# Shaping a minibinder against ribonuclease H

The target was ribonuclease H from Anaerofustis sp., or possibly one domain of it. Enzymes of this family cut the RNA strand of RNA–DNA hybrids. The site lay where the target's last helix meets its strands, forming a hydrophobic patch bordered by charged side chains.

Target sequence: MYKIYTDGSCLKNPGKGGWAFAIFKNNKLLQLGSGANSNTTNNRMELTAIIKALKFTKFKNIDIYSDSQWCINCAQNIWKKKANLDLWKEFENYSKTKNINFHWVKGHSGNKYNDFVDKLAFKEASQI

Starting minibinder, 64 residues: MNFFEFFLKFKDIFVDMFDDAEEMKSFFRSNIAEGEPMFSDLSDDEIAELFSEPEKLYKEKAAQ

Predicted structure:
């Protein structure tokens, strides 16, 4: 089972932001991605992390972990997508070929995998 | 960006993911052996440098 942890960060909302993902199999880190954006929002970075993970993973059956209730509920069609429709279109493009289980994790709760991507996203935002 | 470049940029964060230098080196070996995309374009020099880092990092951490 491949687990993907994702996180986004924004120093000011809106403002400098960063995103990160990490792919694990059997608790071994297999793949990473991160990036930054100089003028963005927290929700956009949270969703970008998920989109980038879907774009770059070669795996079809995946578990995605996020601390963004907004991302998870909108991705599962529990909440209506009212903003960031450009990103939601990109999400649909990369998600349609995959079998995805979404999992919410409480941010800053001591989960080392979530902590890892949180630190990566924050460092990306801080370095631009 | 290949894994060596990524590791150098974020090595202070990576040091917190593992308990010691041997665990970090095991992670490098495992991912190289599996042929993961980030690890596939490493030169012999980059691999040698990559494996030289964990002992330095954990010695520095222990001295703090």
């Amino acid at each position: 089972m491949y687990k993907i942890y994702t996180d986004g960060s924004c120093l000011k909302n809106p403002g400098k932001g960063g995103w990160a993902f990490a792919i694990f199999k059997n608790n071994k880190l297999l793949q990473l991605g991160s990036g930054a954006n100089s003028n963005t929002t927290n929700n956009r970075m949270e969703l970008t992390a998920i989109i980038k993970a879907l774009k770059f993973t070669k795996f079809k059956n995946i578990d995605i972990y996020s601390d963004s209730q907004w991302c998870i509920n909108c991705a599962q069609n529990i909440w209506k997508k009212k903003a960031n429709l450009d990103l939601w279109k990109e999400f649909e493009n990369y998600s349609k070929t995959k079998n995805i289980n979404f999992h919410w994790v409480k941010g800053h709760s001591g989960n080392k995998y979530n902590d890892f991507v949180d630190k990566l996203a924050f460092k990306e935002a801080s370095q631009i | 960006m290949n894994f060596f470049e990524f590791f150098l940029k974020f090595k202070d964060i990576f040091v917190d993911m593992f308990d010691d230098a041997e665990e970090m080196k095991s992670f490098f070996r495992s991912n190289i052996a599996e042929g993961e995309p980030m690890f596939s374009d490493l030169s012999d020099d980059e691999i040698a440098e990559l494996f030289s880092e964990p002992e330095k990092l954990y010695k520095e951490k222990a001295a703090q």

At the start, the binder's first helix laid Phe6, Phe10, Ile13, Phe14 and Met17 across a surface centred on target Leu32, Phe116 and Leu120. Its second helix and the following loop met the target strand from Leu29 to Leu32.

All structures and effects on binding here were computed by a predictive model, and none was measured. Each variant was built from and compared with the best design so far, called the template.

1. With Asp12 to Ser, the predicted interface became neither stronger nor weaker. The salt bridge to target Lys123 disappeared and the binder shifted, bringing its Met1 against target Lys123 and Gln127 while its Phe10 lost some packing. These changes may have offset one another. The starting design remained the template.

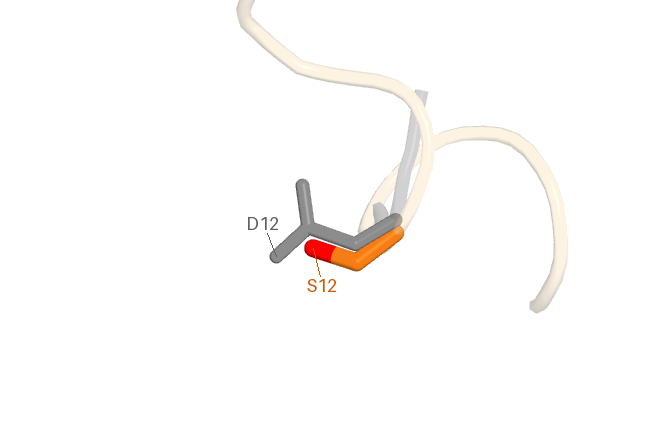
Asp12 to Ser, with the old binder laid onto the new pose, the old side chain gray and the new one orange; target residues, blue in other close-ups, are too distant to be drawn. Dashes in these pictures mark polar contacts in a single prediction; the text counts only contacts that most of the models share.

2. For Phe14 to Tyr, Asp16 to Glu and Glu36 to Lys, predicted affinity fell below the template's. Binder Phe14 had rested on target Leu32 and Phe116, Asp16 had paired with target Lys119, and Glu36 had touched target Leu30. The variant could not be placed reliably, so the cause remained open.

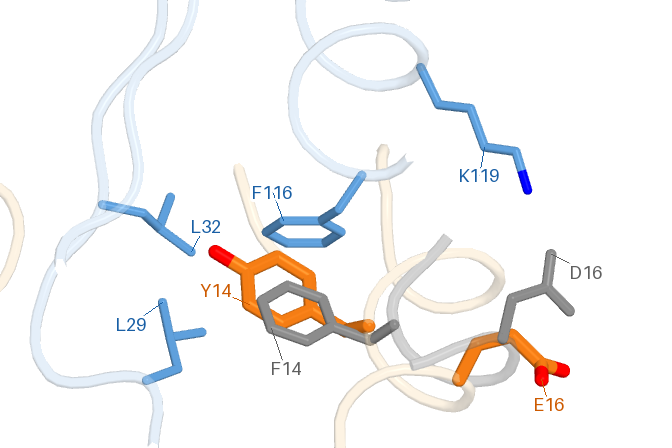
Phe14 to Tyr and Asp16 to Glu, with target Leu29, Leu32, Phe116 and Lys119.

3. The variant with Ile13 to Val and Phe14 to Ile was expected to bind about as tightly as the template. Val13 lost target Lys123 and Ile14 lost target Leu32, but both still met target Phe116. Smaller hydrophobic side chains therefore seemed tolerable here, though they were not adopted.

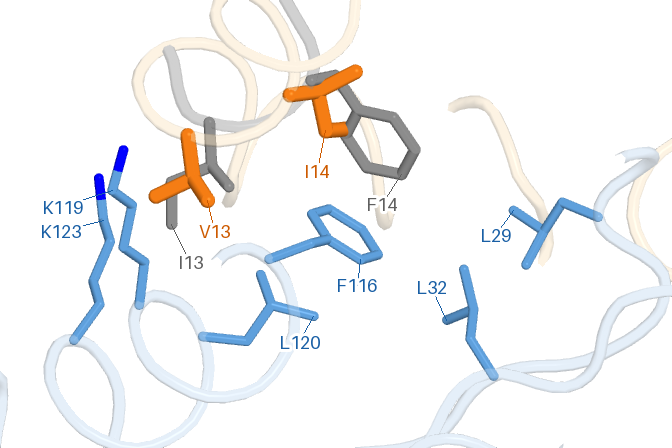
Ile13 to Val and Phe14 to Ile, with target Leu32, Phe116, Leu120 and Lys123.

4. According to the model, Phe14 to Tyr with Asn31 to Gln likely diminished binding. Binder Asn31 had hydrogen-bonded to the backbone of target Leu29, and no dependable pose showed what replaced that bond. Both Tyr14 variants had now fallen behind, suggesting that a hydroxyl suited the hydrophobic patch poorly, although neither tested it alone.

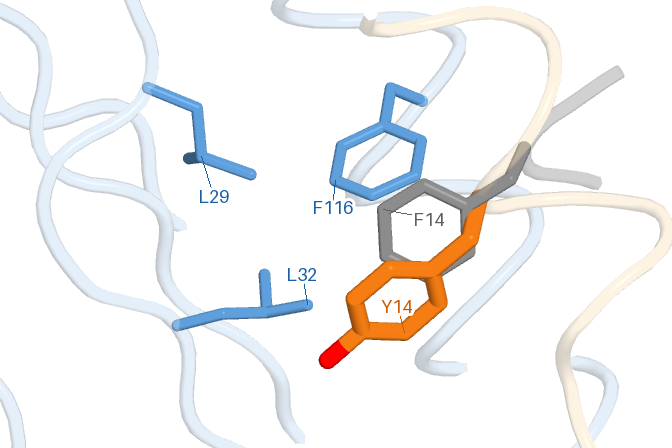
Phe14 to Tyr, with target Leu29, Leu32 and Phe116.

5. Under Met17 to Phe, Ser26 to Asp and Met38 to Phe, the modelled interaction was strongly favoured. Phe17 kept methionine's contacts with target Phe24, Tyr113 and Phe116, added Leu29 and Lys112, and made a backbone hydrogen bond to that lysine. Asp26 had no lasting contact, and Phe38 only grazed target Leu32. A ring among three target aromatics was the plausible source of the gain, though it was not isolated. All three substitutions entered the template.

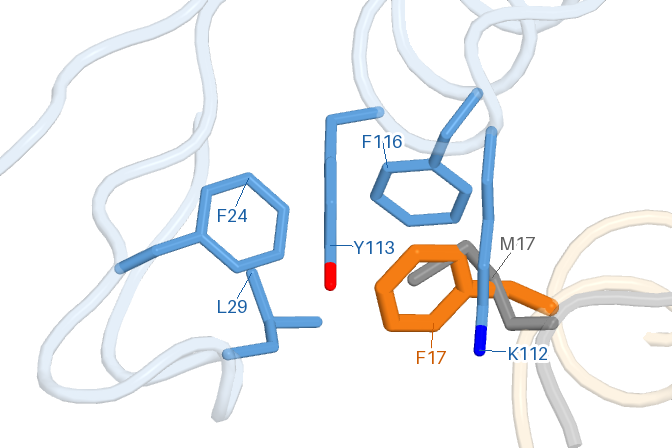
Met17 to Phe, with target Phe24, Leu29, Lys112, Tyr113 and Phe116.

6. With Ile13 to Thr, Phe17 to Tyr and Phe27 to Met, the predicted interface became far weaker. Binder Ile13 had lain along the target helix, Phe17 in the aromatic pocket, and Phe27 on target Leu29 and Leu30. Putting hydroxyls into two hydrophobic contacts may have been costly, but the pose was too uncertain to tell.

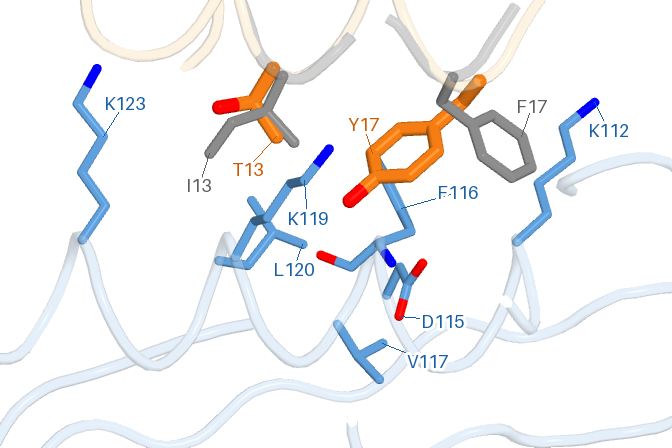
Phe17 to Tyr and Ile13 to Thr, laid onto the earlier design's pose, with target Lys112, Phe116, Lys119 and Leu120.

7. For Phe14 to Ser and Phe17 to Trp, computed affinity dropped far below the template's. Both phenylalanines had pressed against target Phe116. No trustworthy pose emerged, but serine presumably left hydrophobic surface uncovered while tryptophan may have crowded the neighbouring pocket.

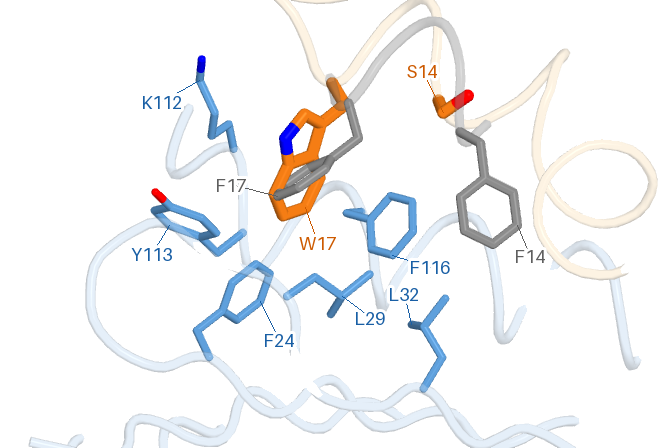
Phe17 to Trp and Phe14 to Ser, with target Phe24, Leu32, Tyr113 and Phe116.

8. The variant with Phe17 to Leu and Glu36 to Gln was expected to bind more weakly than the template. Leu17 still reached target Tyr113 and Phe116 but no longer Phe24 or Leu29, suggesting an underfilled pocket. Binder Glu36 had hydrogen-bonded to target Gln31, whereas Gln36 only brushed target Leu30. Either loss could have mattered.

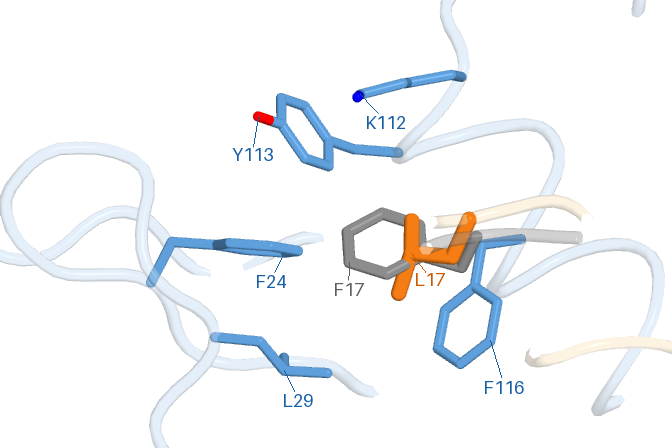
Phe17 to Leu, with target Phe24, Leu29, Tyr113 and Phe116.

9. The model indicated that Phe10 to Tyr with Ile13 to Leu likely reduced binding. Tyr10 gained a hydrogen bond to target Glu124, but binder Lys9 lost its salt bridge to that residue, and Leu13 lost target Phe116 and Lys123. The new bond apparently did not repay those losses.

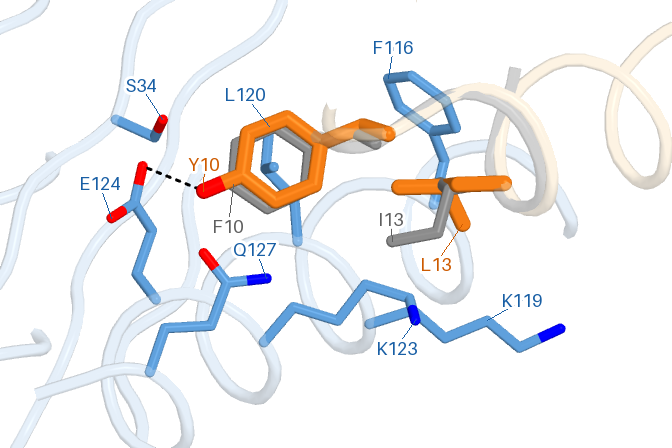
Phe10 to Tyr and Ile13 to Leu, with target Phe116, Leu120, Lys123 and Glu124.

10. Under Phe17 to Trp alone, the modelled interaction was strongly disfavoured. Tryptophan kept most of the pocket contacts but lost target Leu29, while binder Asn31 and Glu36 lost their hydrogen bonds to the target strand. The larger ring may have changed how the binder sat, so being aromatic did not seem sufficient.

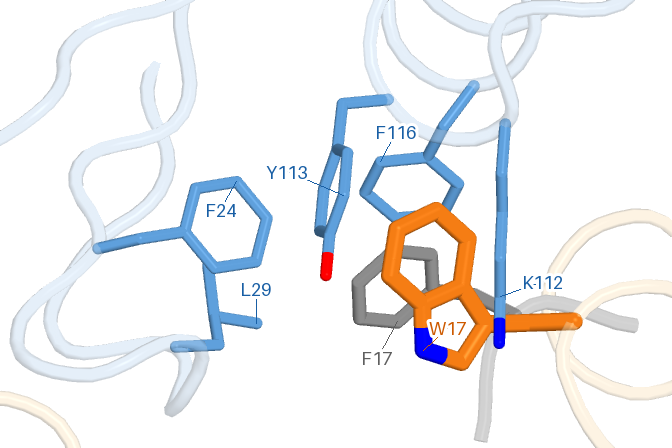
Phe17 to Trp, with target Phe24, Leu29, Tyr113 and Phe116.

11. With Phe3 to Met, Phe6 to Val and Phe14 to Gly, the predicted interface became much weaker. All three rings had touched target Leu32, Phe3 only lightly. The model found no convincing placement, perhaps because that leucine lost its cover and glycine destabilised the binder's first helix.

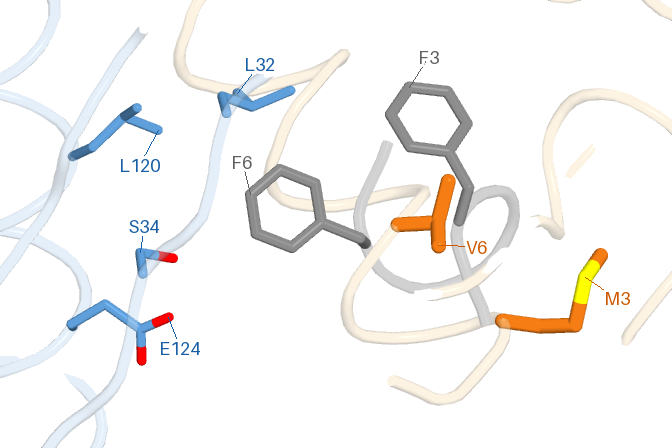
Phe6 to Val and Phe3 to Met, laid onto the earlier design's pose, with target Leu32, Ser34, Leu120 and Glu124.

12. For Phe6 to Tyr, Lys9 to Asn and Phe17 to Asn, predicted affinity fell steeply. The binder took a different pose, with its Asn17 out of the pocket and against target Lys28. Its residue 6 moved from target Leu32 to the target helix, and Asn9 kept none of lysine's bonds to target Lys123, Glu124 and Gln127. Losing two anchors probably let the binder slide.

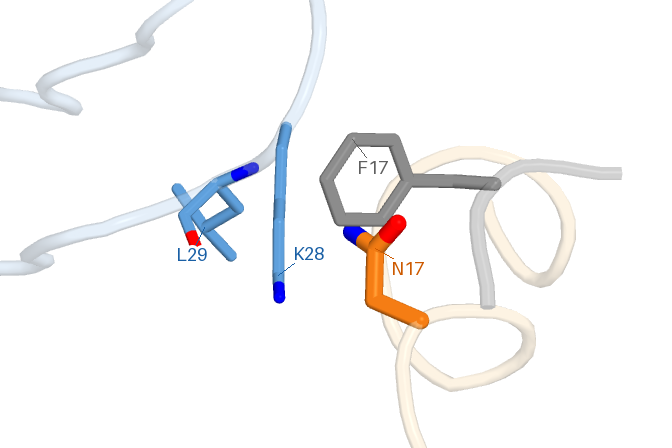
Phe17 to Asn, with the old binder laid onto the new pose, beside target Lys28 and Leu29.

13. The variant with Ser30 to Tyr and Glu34 to Phe was expected to bind more tightly than the template. Neither position in the binder's second helix had held a steady contact. Now Tyr30 lay against target Leu30 and Gln31, and Phe34 made a backbone hydrogen bond to that glutamine, which binder Glu36 released. Broader coverage of the strand may explain the gain. Both substitutions were carried forward.

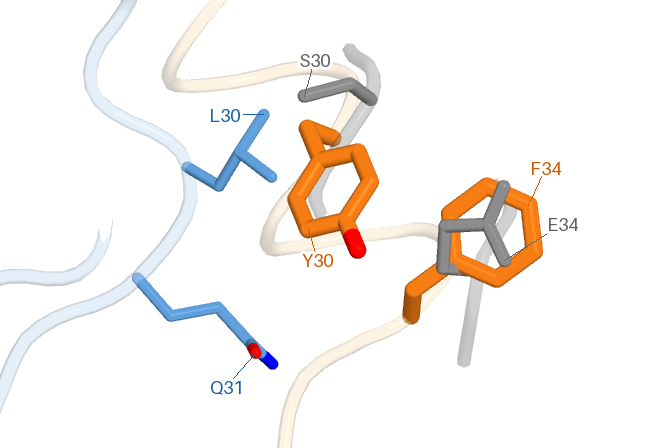
Ser30 to Tyr and Glu34 to Phe, with target Leu30 and Gln31.

14. By the model's account, Ile13 to Leu, Phe17 to Leu and Asp19 to Phe likely diminished binding greatly. Leu13 kept isoleucine's partners, but Leu17 retained only target Phe116. Binder Asp19 had formed a salt bridge with target Lys112, and Phe19 offered nothing in its place. That end of the interface seemed to have loosened.

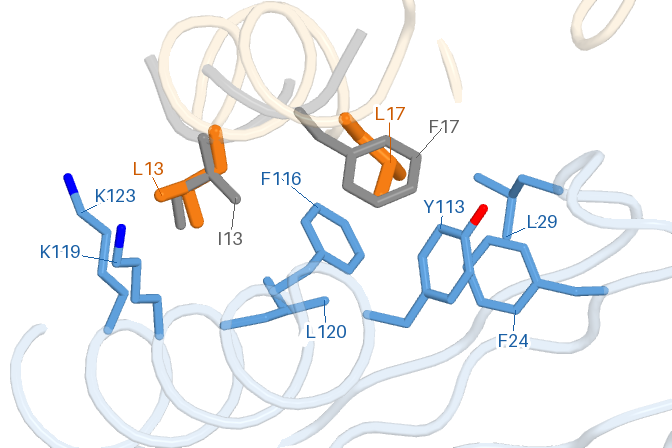
Phe17 to Leu and Ile13 to Leu, with target Phe24, Tyr113, Phe116 and Leu120.

15. Under Tyr30 to Glu and Glu36 to Ile, the computed interaction was disfavoured. Glu30 gave up tyrosine's packing on target Leu30 and Gln31, while Ile36 traded contact with target Phe56 for a glancing touch on target Gln31. Reduced coverage of the strand was a reasonable explanation.

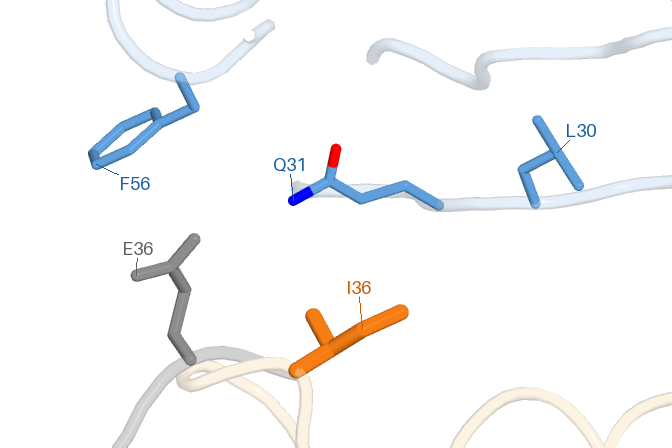
Glu36 to Ile, with target Leu30, Gln31 and Phe56.

16. With Ile13, Phe17 and Phe27 all changed to Trp, the predicted interface became far weaker. These residues had fitted against the target's helix, aromatic pocket and strand, respectively. No reliable pose was available, but excess bulk would agree with the result for Trp17 alone.

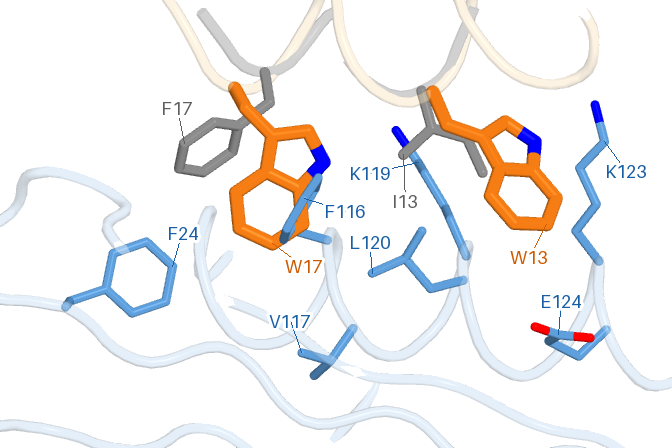
Phe17 to Trp and Ile13 to Trp, laid onto the earlier design's pose, with target Phe24, Phe116, Leu120 and Lys123.

17. For Asn31 to Val and Ser52 to Glu, predicted affinity rose above the template's. Val31 lost a hydrogen bond to the backbone of target Leu30 and hardly touched that residue, while Glu52, in the third helix, made no steady contact. These local changes did not explain the gain, although elsewhere binder Phe38 reached target Trp19 and binder Phe6 met target Ser34. Both substitutions joined the template.

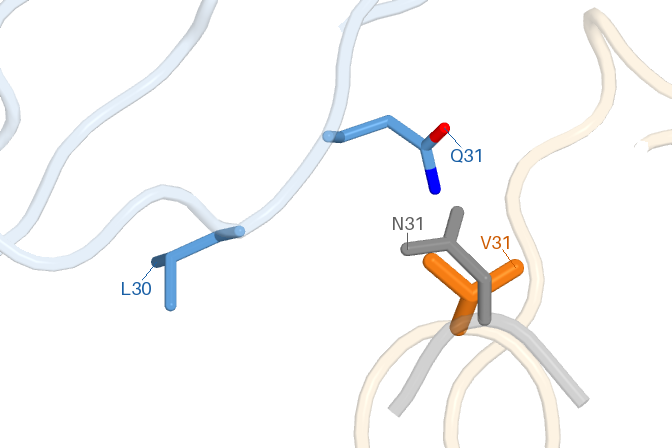
Asn31 to Val, with target Leu30 and Gln31.

18. The Glu36 to Gln variant was expected to bind more tightly than the template. Gln36 stayed against target Gln31 and added hydrogen bonds to the backbone of target Leu30 and Leu32. An amide can both donate and accept hydrogen bonds, which probably suited this strand. The same substitution had formed neither bond in variant 8, so its value appeared to depend on its surroundings. It was kept.

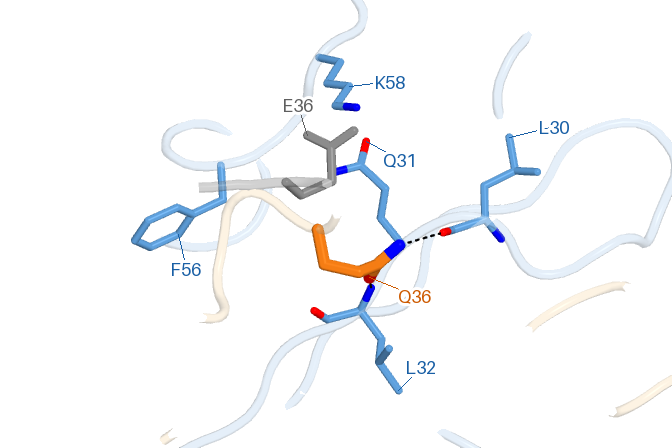
Glu36 to Gln, with target Leu30, Gln31, Leu32, Phe56 and Lys58.

Variant 18 was the best design overall, with predicted binding far better than at the start. It carried Met17 to Phe, Ser26 to Asp, Ser30 to Tyr, Asn31 to Val, Glu34 to Phe, Glu36 to Gln, Met38 to Phe and Ser52 to Glu.

Final sequence: MNFFEFFLKFKDIFVDFFDDAEEMKDFFRYVIAFGQPFFSDLSDDEIAELFEEPEKLYKEKAAQ

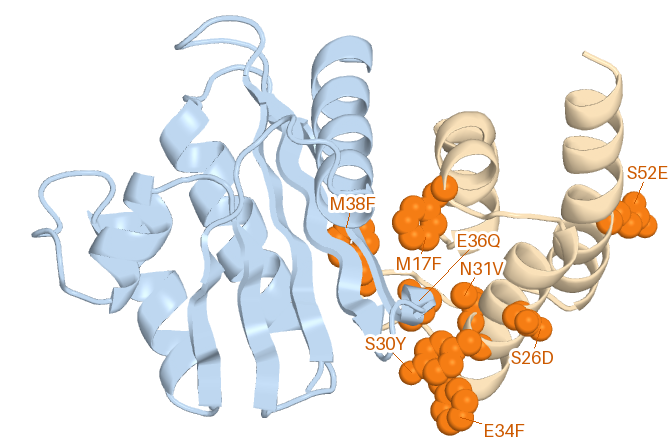
The final complex, with the target pale blue, the binder pale orange and side chains that differ from the start as orange spheres.

For this target, the predictions favoured a hydrophobic face on the binder's first helix, with Phe3, Phe6, Phe10, Ile13 and Phe14 covering target Leu32, Phe116 and Leu120. Binder position 17 did best as phenylalanine, seated among target Phe24, Tyr113 and Phe116. At the rim, binder Lys9 paired with target Glu124, whereas the salt bridge from binder Asp12 seemed dispensable.

Along the target strands, the predictions favoured designs with aromatics at binder positions 27, 30, 34 and 38 and, in that setting, a glutamine at 36 to bond with the target backbone. The clearest thing to avoid was tryptophan at binder position 17. Designs with smaller or more polar residues there, with Tyr, Ser or Gly at 14, or with Thr, Leu or Trp at 13 were also predicted to bind less well, though those substitutions always came with others.